# Designing an antibody Fv against ribosomal protein bS16

The target is small ribosomal subunit protein bS16 from a Planctomycetota bacterium: MAVRIRLTRYGKKNRSYSRVAVFDSRSRRDGRYLECLGGYDPLVKDPAKKLTVNVERLQHWVRHGARPTPNLEKILEHCGVSLQSPPPAKAAPVKPSAKK

The starting Fv, numbered sequentially along its heavy (H:) and light (L:) chains, with target residues left unprefixed: VH: QVQLQQPGAELVKPGASVKMSCKASGYTFIYYDITWVKQRPGQGLEWIGDIWPLYGETNYNEKFKSKATLTVDTSSSTAYMQLRSLTSEDSAVYYCARDYTGLDSSDESEDYWGQGTSVTVSS VL: DIVLTQSPVSLAVSLGQRATISCRASESVIKGRYIFVYWYQQKPGQAPKLLIYRASNLASGIPARFSGSGSRTDFTLTIHPVEADDVATYYCQQDVKGSVTFGGGTKLEIK

In silico complex, binder last:
Amino acid sequence: MAVRIRLTRYGKKNRSYSRVAVFDSRSRRDGRYLECLGGYDPLVKDPAKKLTVNVERLQHWVRHGARPTPNLEKILEHCGVSLQSPPPAKAAPVKPSAKK
Amino acid sequence: QVQLQQPGAELVKPGASVKMSCKASGYTFIYYDITWVKQRPGQGLEWIGDIWPLYGETNYNEKFKSKATLTVDTSSSTAYMQLRSLTSEDSAVYYCARDYTGLDSSDESEDYWGQGTSVTVSS
Amino acid sequence: DIVLTQSPVSLAVSLGQRATISCRASESVIKGRYIFVYWYQQKPGQAPKLLIYRASNLASGIPARFSGSGSRTDFTLTIHPVEADDVATYYCQQDVKGSVTFGGGTKLEIK
């Protein structure tokens, strides 16, 4: 099933912020989203607060074939949000852990 | 285990205001809307409005725009509704509910309601 | 606002029989390919409980003896077989244009 992750202004007009949401690609753009992953407000001054997204759910959808729009991909990259879980570690050096 | 906790009862005088709480737990508050519903004794359900906690975005039933104000405090995972200029017609049970506006069946198939706050307006 | 008219206002049904509750919308509740009609059960002193979402889908934990059907403006909740635990008031709801309305309710009693 093809799905897209995109910004949408669900609800009232003339807002600076948008919902970051997952849509069924077969649905029209005026359809309801599958899941709301968070929000984006480009006018927020603090870069760390411009984007609020549930990274676990975002990565879940990406693993299952969801694709962000090009604009959202740029925003995610700029805000330092990874689209994929880290790959499984190879035989990397293991730091000693404190036992409790 | 998602829970929405509301105070059980409020006794208020005509003309006053009341602010009631809806404390959410068991889920991430900012990702779901909170919907408020009125039910007068022996009567049906009436939608008041909803709020998205992340940005405080509200959507009101036109009938309630001059009566109700919806707010949130995200640091305490609590939604609030203030009713003003109370009359006997405001005596009702007021419910909050977690509103899922998406189409994902794993979330949409579940709903969670508070047990309601009974507001009694008496002189 | 979309007006939802439920019928009957009340009904009495013998245990094991079929109960049928109608909800008629004043205008279409379809947007895109989805129908935005919901059914709730409410017992005295309790909050409403979701039974059916998007016209025909069972909510989590709801027995299969509840079913929903319908199209465009005419919708039906069916309970078959009716059990004693089903004594309640039933409401339809729509949310197609971001303005929510409820039907007036239908009270189910055991005959």

Every structure and binding effect described here is predicted by computation rather than measured.

## 1. What happens with Y to I at position H:55 and D to S at position L:95?

Prediction: The modelled interface deteriorates sharply, and the starting design remains the incumbent. H:Y55 lies against Y17, G39 and D41 and hydrogen-bonds to the backbone of G39 and Y40, while L:D95 holds R32 by a salt bridge and a backbone hydrogen bond. The variant has no reliable pose, and this step cannot apportion the damage between the swaps.

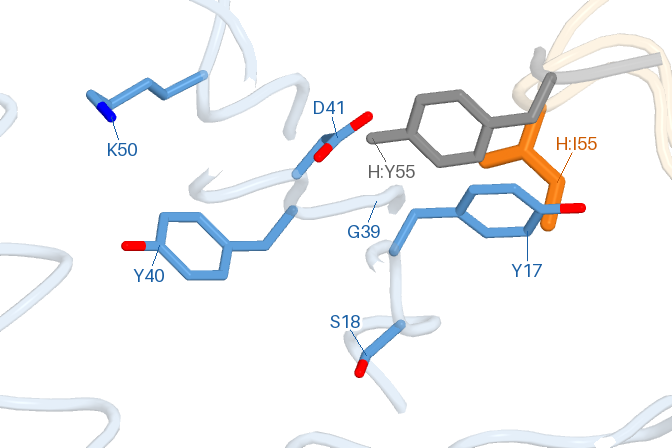
Y to I at H:55, overlaid on the earlier pose near Y17, G39, Y40 and D41, with the old side chain gray, the new one orange and target residues blue. Dashes in these pictures mark polar contacts in a single prediction; the text goes by what most predictions agree on, which may be fewer bonds.

## 2. How does L to Y at position H:54 fare?

Prediction: It comes out far behind. H:L54, in CDR-H2, rests against T52, but with tyrosine the complex cannot be modelled with confidence. The larger ring may not fit there.

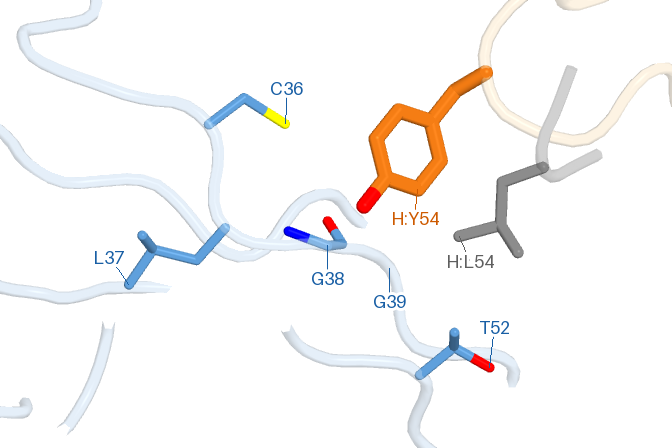
L to Y at H:54, near target G38, G39 and T52.

## 3. What does Y to V at position H:55 do?

Prediction: Predicted affinity falls steeply, and no dependable pose emerges. This step isolates H:55. A short, branched valine probably cannot span the surface from Y17 to D41, and it has no hydroxyl to offer the target backbone.

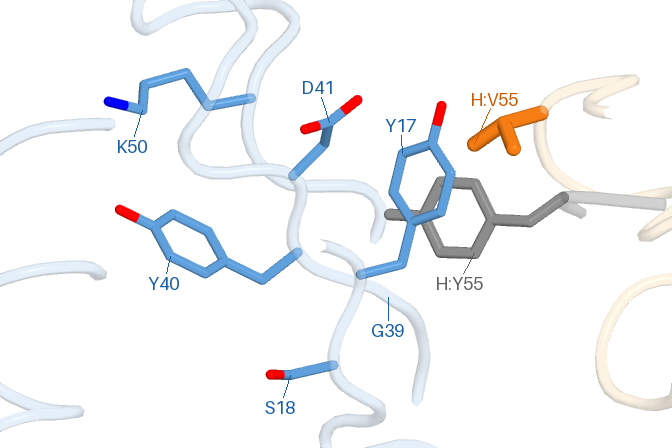
Y to V at H:55, near target Y17, G39, Y40 and D41.

## 4. What about Y to F at position H:31 with Y to N at position H:100?

Prediction: The modelled interface improves, and this variant becomes the incumbent. In CDR-H1, H:Y31 contacts L37, G38, V53 and N54, with a hydrogen bond to the N54 backbone; phenylalanine lies along T52, V53 and N54. In CDR-H3, H:Y100 bonds to the L34 backbone, whereas asparagine makes no lasting contact.

The pose also shifts. H:W52 gains packing with Y17 and G39, and H:E57 forms a salt bridge with R15, while H:L103 loses its contact with R32 and its backbone bonds to Y33 and L34. The new seating may explain the gain, but neither swap can be credited alone.

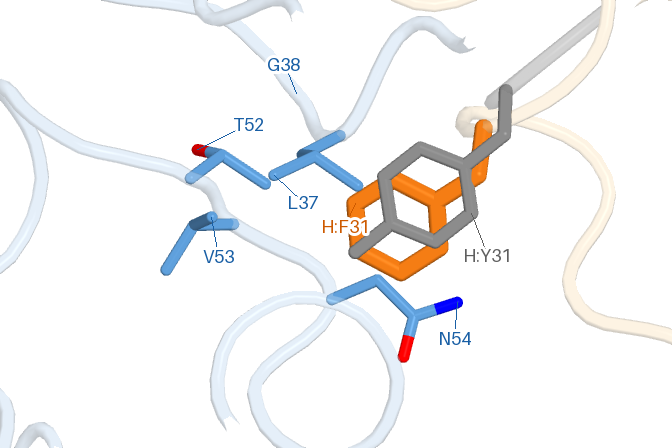
Y to F at H:31, near target L37, G38, T52, V53 and N54.

## 5. What follows from S to D at position H:106?

Prediction: The variant draws level with the incumbent, which stays. This CDR-H3 serine has no persistent target contact, and aspartate merely grazes S97 near the target's C-terminus.

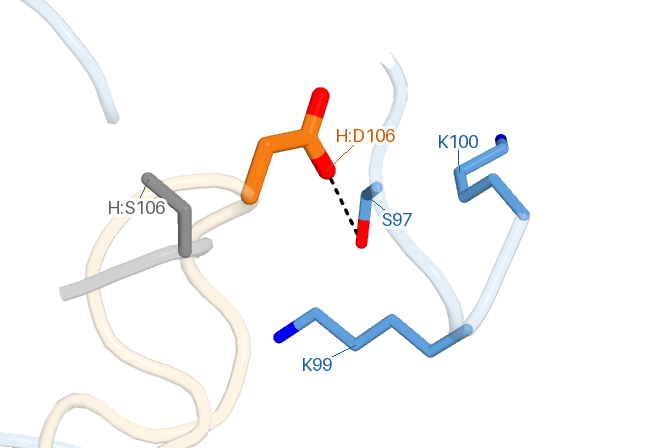
S to D at H:106, near target S97, K99 and K100.

## 6. How does Y to N at position H:32 compare?

Prediction: Predicted affinity holds steady, and the swap is not kept. H:Y32 only brushes N54, and asparagine makes no regular contact, so the ring seems to contribute little.

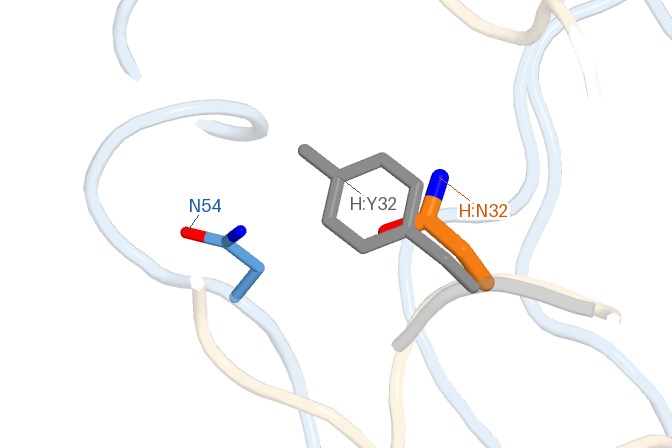
Y to N at H:32, near target N54.

## 7. What comes of F to L at position H:31 with G to V at position L:98?

Prediction: The pair comes out behind. Leucine meets L37 instead of the T52–N54 stretch that H:F31 covers, and valine loses the faint contact of L:G98 with Y10. Elsewhere, H:W52 parts from Y17 and L:K31 gains contact with D30. Losing the ring is a plausible cause, though the swaps are not separated.

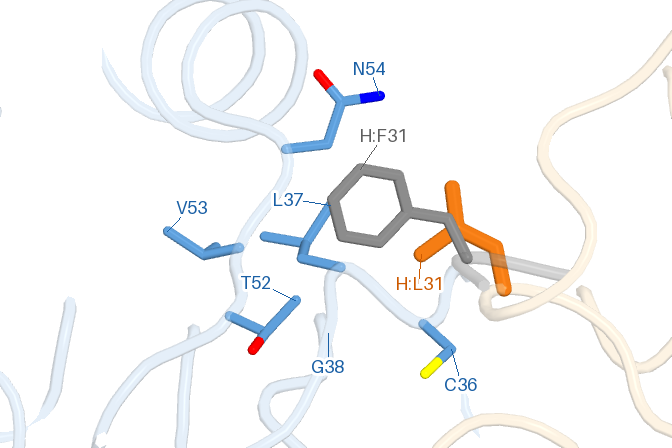
F to L at H:31, near target L37, T52, V53 and N54.

## 8. What is the effect of K to D at position L:31?

Prediction: Predicted affinity rises, giving a new incumbent. In CDR-L1, the lysine simply leans on R32. Aspartate nestles against S27, G31 and R32 and hydrogen-bonds to S27 and the R32 backbone, while L:R33 gains a bond to S25. This target loop is rich in arginine, so a short, acidic hydrogen-bond acceptor probably suits it better than another positive charge.

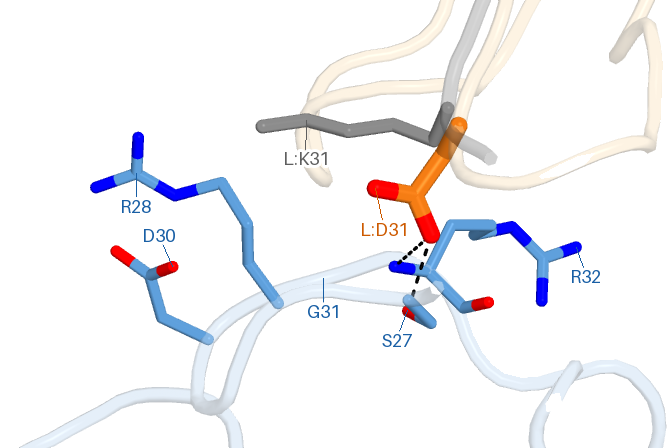
K to D at L:31, near target S27, R28, G31 and R32.

## 9. How does L to I at position H:103 turn out?

Prediction: The modelled interface is about as good as before, and the incumbent stands. Isoleucine gives up the leucine's contact with L34, while L:R33 picks up A2. Either the changes offset each other or the lost contact matters little.

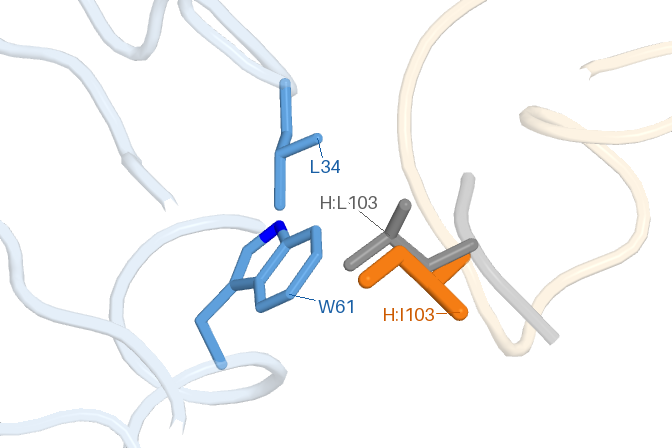
L to I at H:103, near target L34 and W61.

## 10. What happens with L to G at position H:54?

Prediction: Predicted affinity drops heavily. The contact with T52 disappears, along with a hydrogen bond from H:E57 to Y17. Glycine may also loosen CDR-H2. Together with step 2, this suggests that the site needs a side chain of about leucine's size.

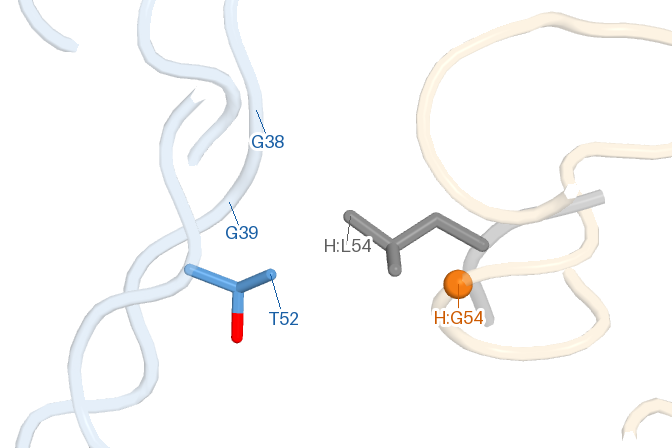
L to G at H:54, near target G38, G39 and T52.

## 11. What does G to E at position L:98 do?

Prediction: It finishes even with the incumbent and is set aside. In CDR-L3, glutamate reaches G11 where glycine just skims Y10, but L:R33 loses its bond to S25. The new charge forms no salt bridge.

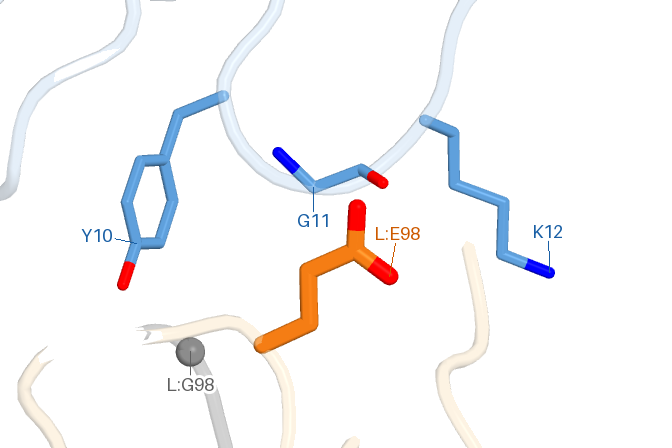
G to E at L:98, near target Y10, G11 and K12.

## 12. What about Y to F at position H:55 with T to D at position H:58?

Prediction: The modelled interface deteriorates badly. Phenylalanine keeps the tyrosine's packing with Y17, G39 and D41, and aspartate turns a glancing contact with K12 into a salt bridge. In the light chain, however, L:R33 loses hydrogen bonds to S25 and the A2 backbone. The local contacts do not explain so large a loss, and neither swap can be singled out.

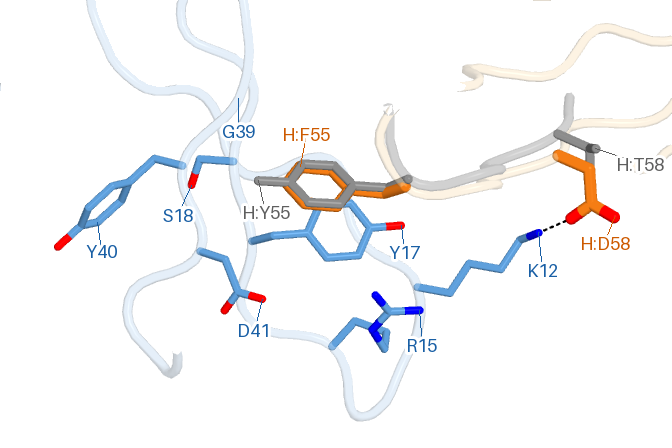
Y to F at H:55 and T to D at H:58, near target K12, Y17, G39 and D41.

## 13. How does D to L at position H:104 fare?

Prediction: It comes out ahead and takes over as the incumbent. The CDR-H3 aspartate has no stable target contact, whereas leucine settles against W61 on a target helix. Replacing an unpaired charge with a nonpolar side chain that covers tryptophan likely outweighs the loss of the bond between H:E57 and Y17.

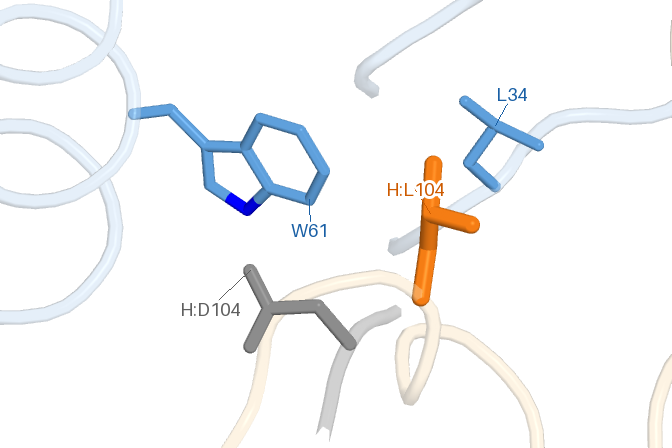
D to L at H:104, with the old binder overlaid on the new pose, near target L34 and W61.

## 14. With H:L104 in place, what does S to D at position H:106 do?

Prediction: Predicted affinity is essentially unchanged, so the incumbent stays. Serine hardly reaches R57, while aspartate hydrogen-bonds to the target histidines H60 and H64. H:L103 gains contact with L34, H:L104 with H60, and H:D107 forms a salt bridge with R57, though L:G98 loses its backbone bond to Y10. The added contacts bring no clear benefit, perhaps because polar groups must shed water to pair.

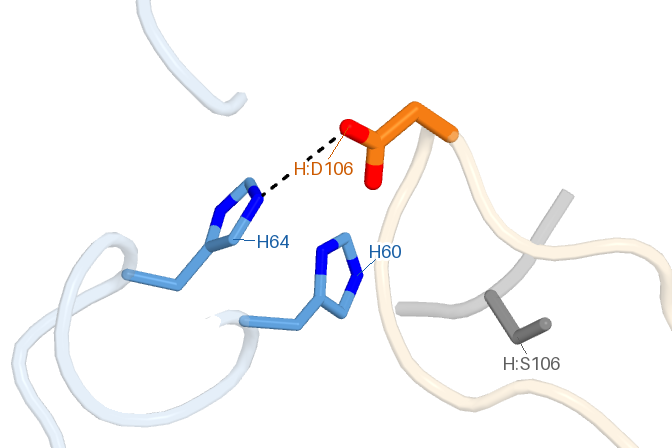
S to D at H:106, with the old binder overlaid on the new pose, near target H60 and H64.

## 15. What follows from F to S at position H:31?

Prediction: The variant lands well behind the incumbent. Serine keeps none of the ring's packing along T52, V53 and N54. H:W52 also loses C36, and L:G98 loses its bond to Y10. This single swap supports the reading of step 7, that a broad aromatic side chain helps seat the Fv.

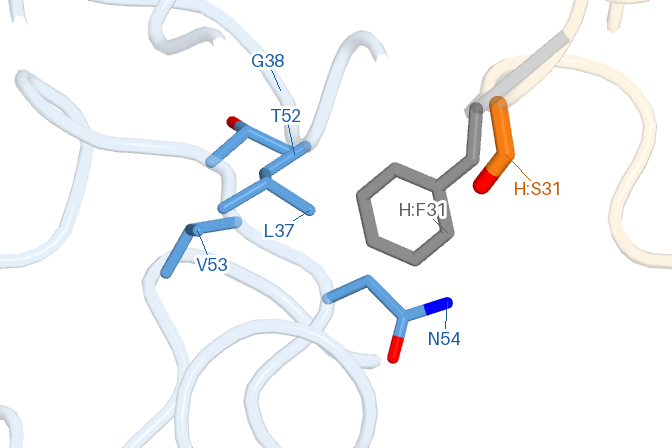
F to S at H:31, near target T52, V53 and N54.

## 16. How does G to H at position L:98 compare?

Prediction: The modelled interface neither improves nor deteriorates appreciably, and glycine stays. Histidine trades the backbone bond to Y10 for packing against that residue and a bond to the D30 backbone, while H:F31 adds contact with G38. The exchange appears roughly even.

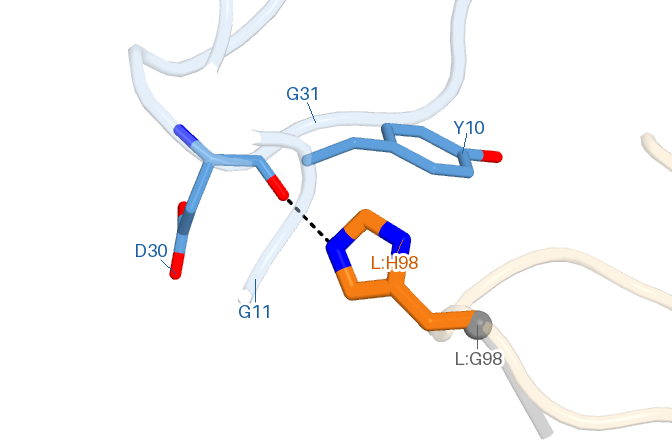
G to H at L:98, near target Y10 and D30.

## 17. What is the effect of G to A at position L:32?

Prediction: The result is a tie, and the swap is dropped. Alanine fits against D24, R26 and S27, which glycine scarcely meets. Its neighbours seem to pay for this: L:D31 loses packing with S27, and L:R33 loses its backbone bond to D24.

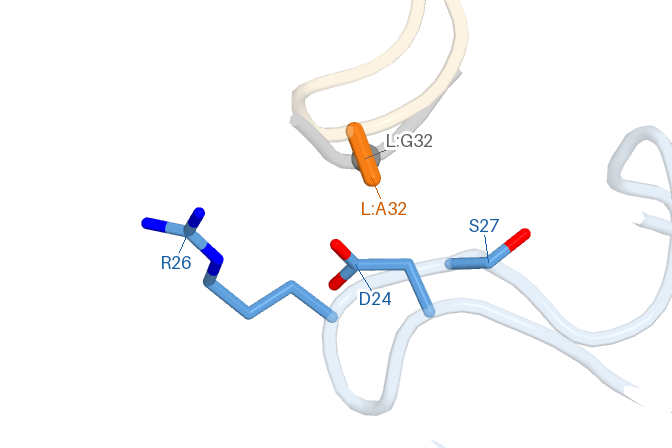
G to A at L:32, near target D24, R26 and S27.

## 18. What comes of S to D at position H:106 with S to V at position H:109?

Prediction: Predicted affinity stays about where it is, and neither swap is kept. H:D106 again bonds to target H60 and H64, in place of serine's faint contact with R57. Neither residue at H:109 engages the target consistently. Contacts appear between H:F31 and G38, H:E57 and Y17, and H:L104 and H60, without a clear payoff.

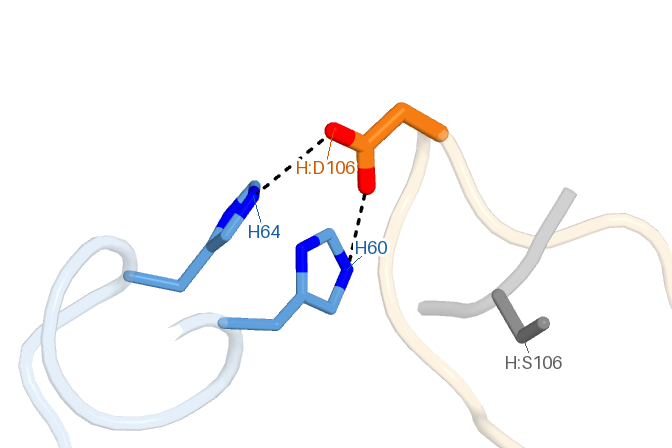
S to D at H:106, with the old binder overlaid on the new pose, near target H60 and H64.

## The final design

The best design is the incumbent from step 13. It carries Y to F at H:31, Y to N at H:100, D to L at H:104 and K to D at L:31, and it comes out far ahead of the start in the prediction, with a confidently modelled interface.

Its sequence: VH: QVQLQQPGAELVKPGASVKMSCKASGYTFIFYDITWVKQRPGQGLEWIGDIWPLYGETNYNEKFKSKATLTVDTSSSTAYMQLRSLTSEDSAVYYCARDNTGLLSSDESEDYWGQGTSVTVSS VL: DIVLTQSPVSLAVSLGQRATISCRASESVIDGRYIFVYWYQQKPGQAPKLLIYRASNLASGIPARFSGSGSRTDFTLTIHPVEADDVATYYCQQDVKGSVTFGGGTKLEIK

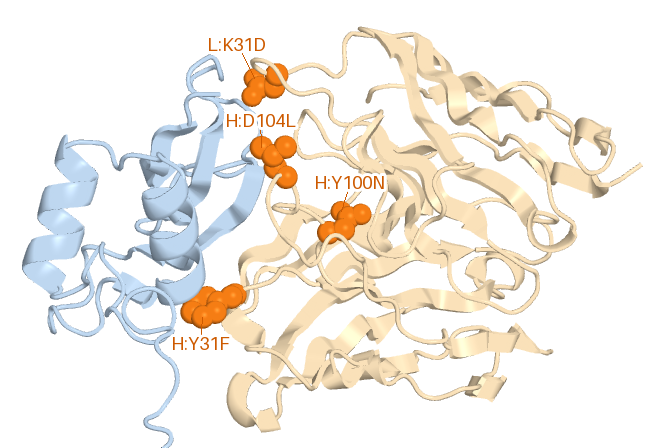
The final complex, with the target pale blue, the binder pale orange and side chains that differ from the start as orange spheres.

## What does bS16 want from a binder?

The predictions favor heavy-chain packing across the target's strands: an aromatic ring at H:31 along T52–N54, leucine at H:54 against T52, and tyrosine at H:55 over Y17, G39 and D41. They also favor a nonpolar leucine at H:104 against W61, and an aspartate at L:31 for the S27–R32 loop.

Other contacts are prominent in the model but are not tested individually. H:W52 spans Y17–R19, C36, G38 and G39, while H:D33 and L:D95 form salt bridges with R19 and R32. L:R33, L:Y34, L:F36 and L:R54 together cover D24, R26, R32 and L34.

The predictions argue against a small side chain at H:31, glycine or tyrosine at H:54, valine at H:55 and lysine at L:31. Extra contacts from H:106, L:32 or L:98 bring no clear predicted gain, so a new contact is best judged alongside what the rest of the interface gives up.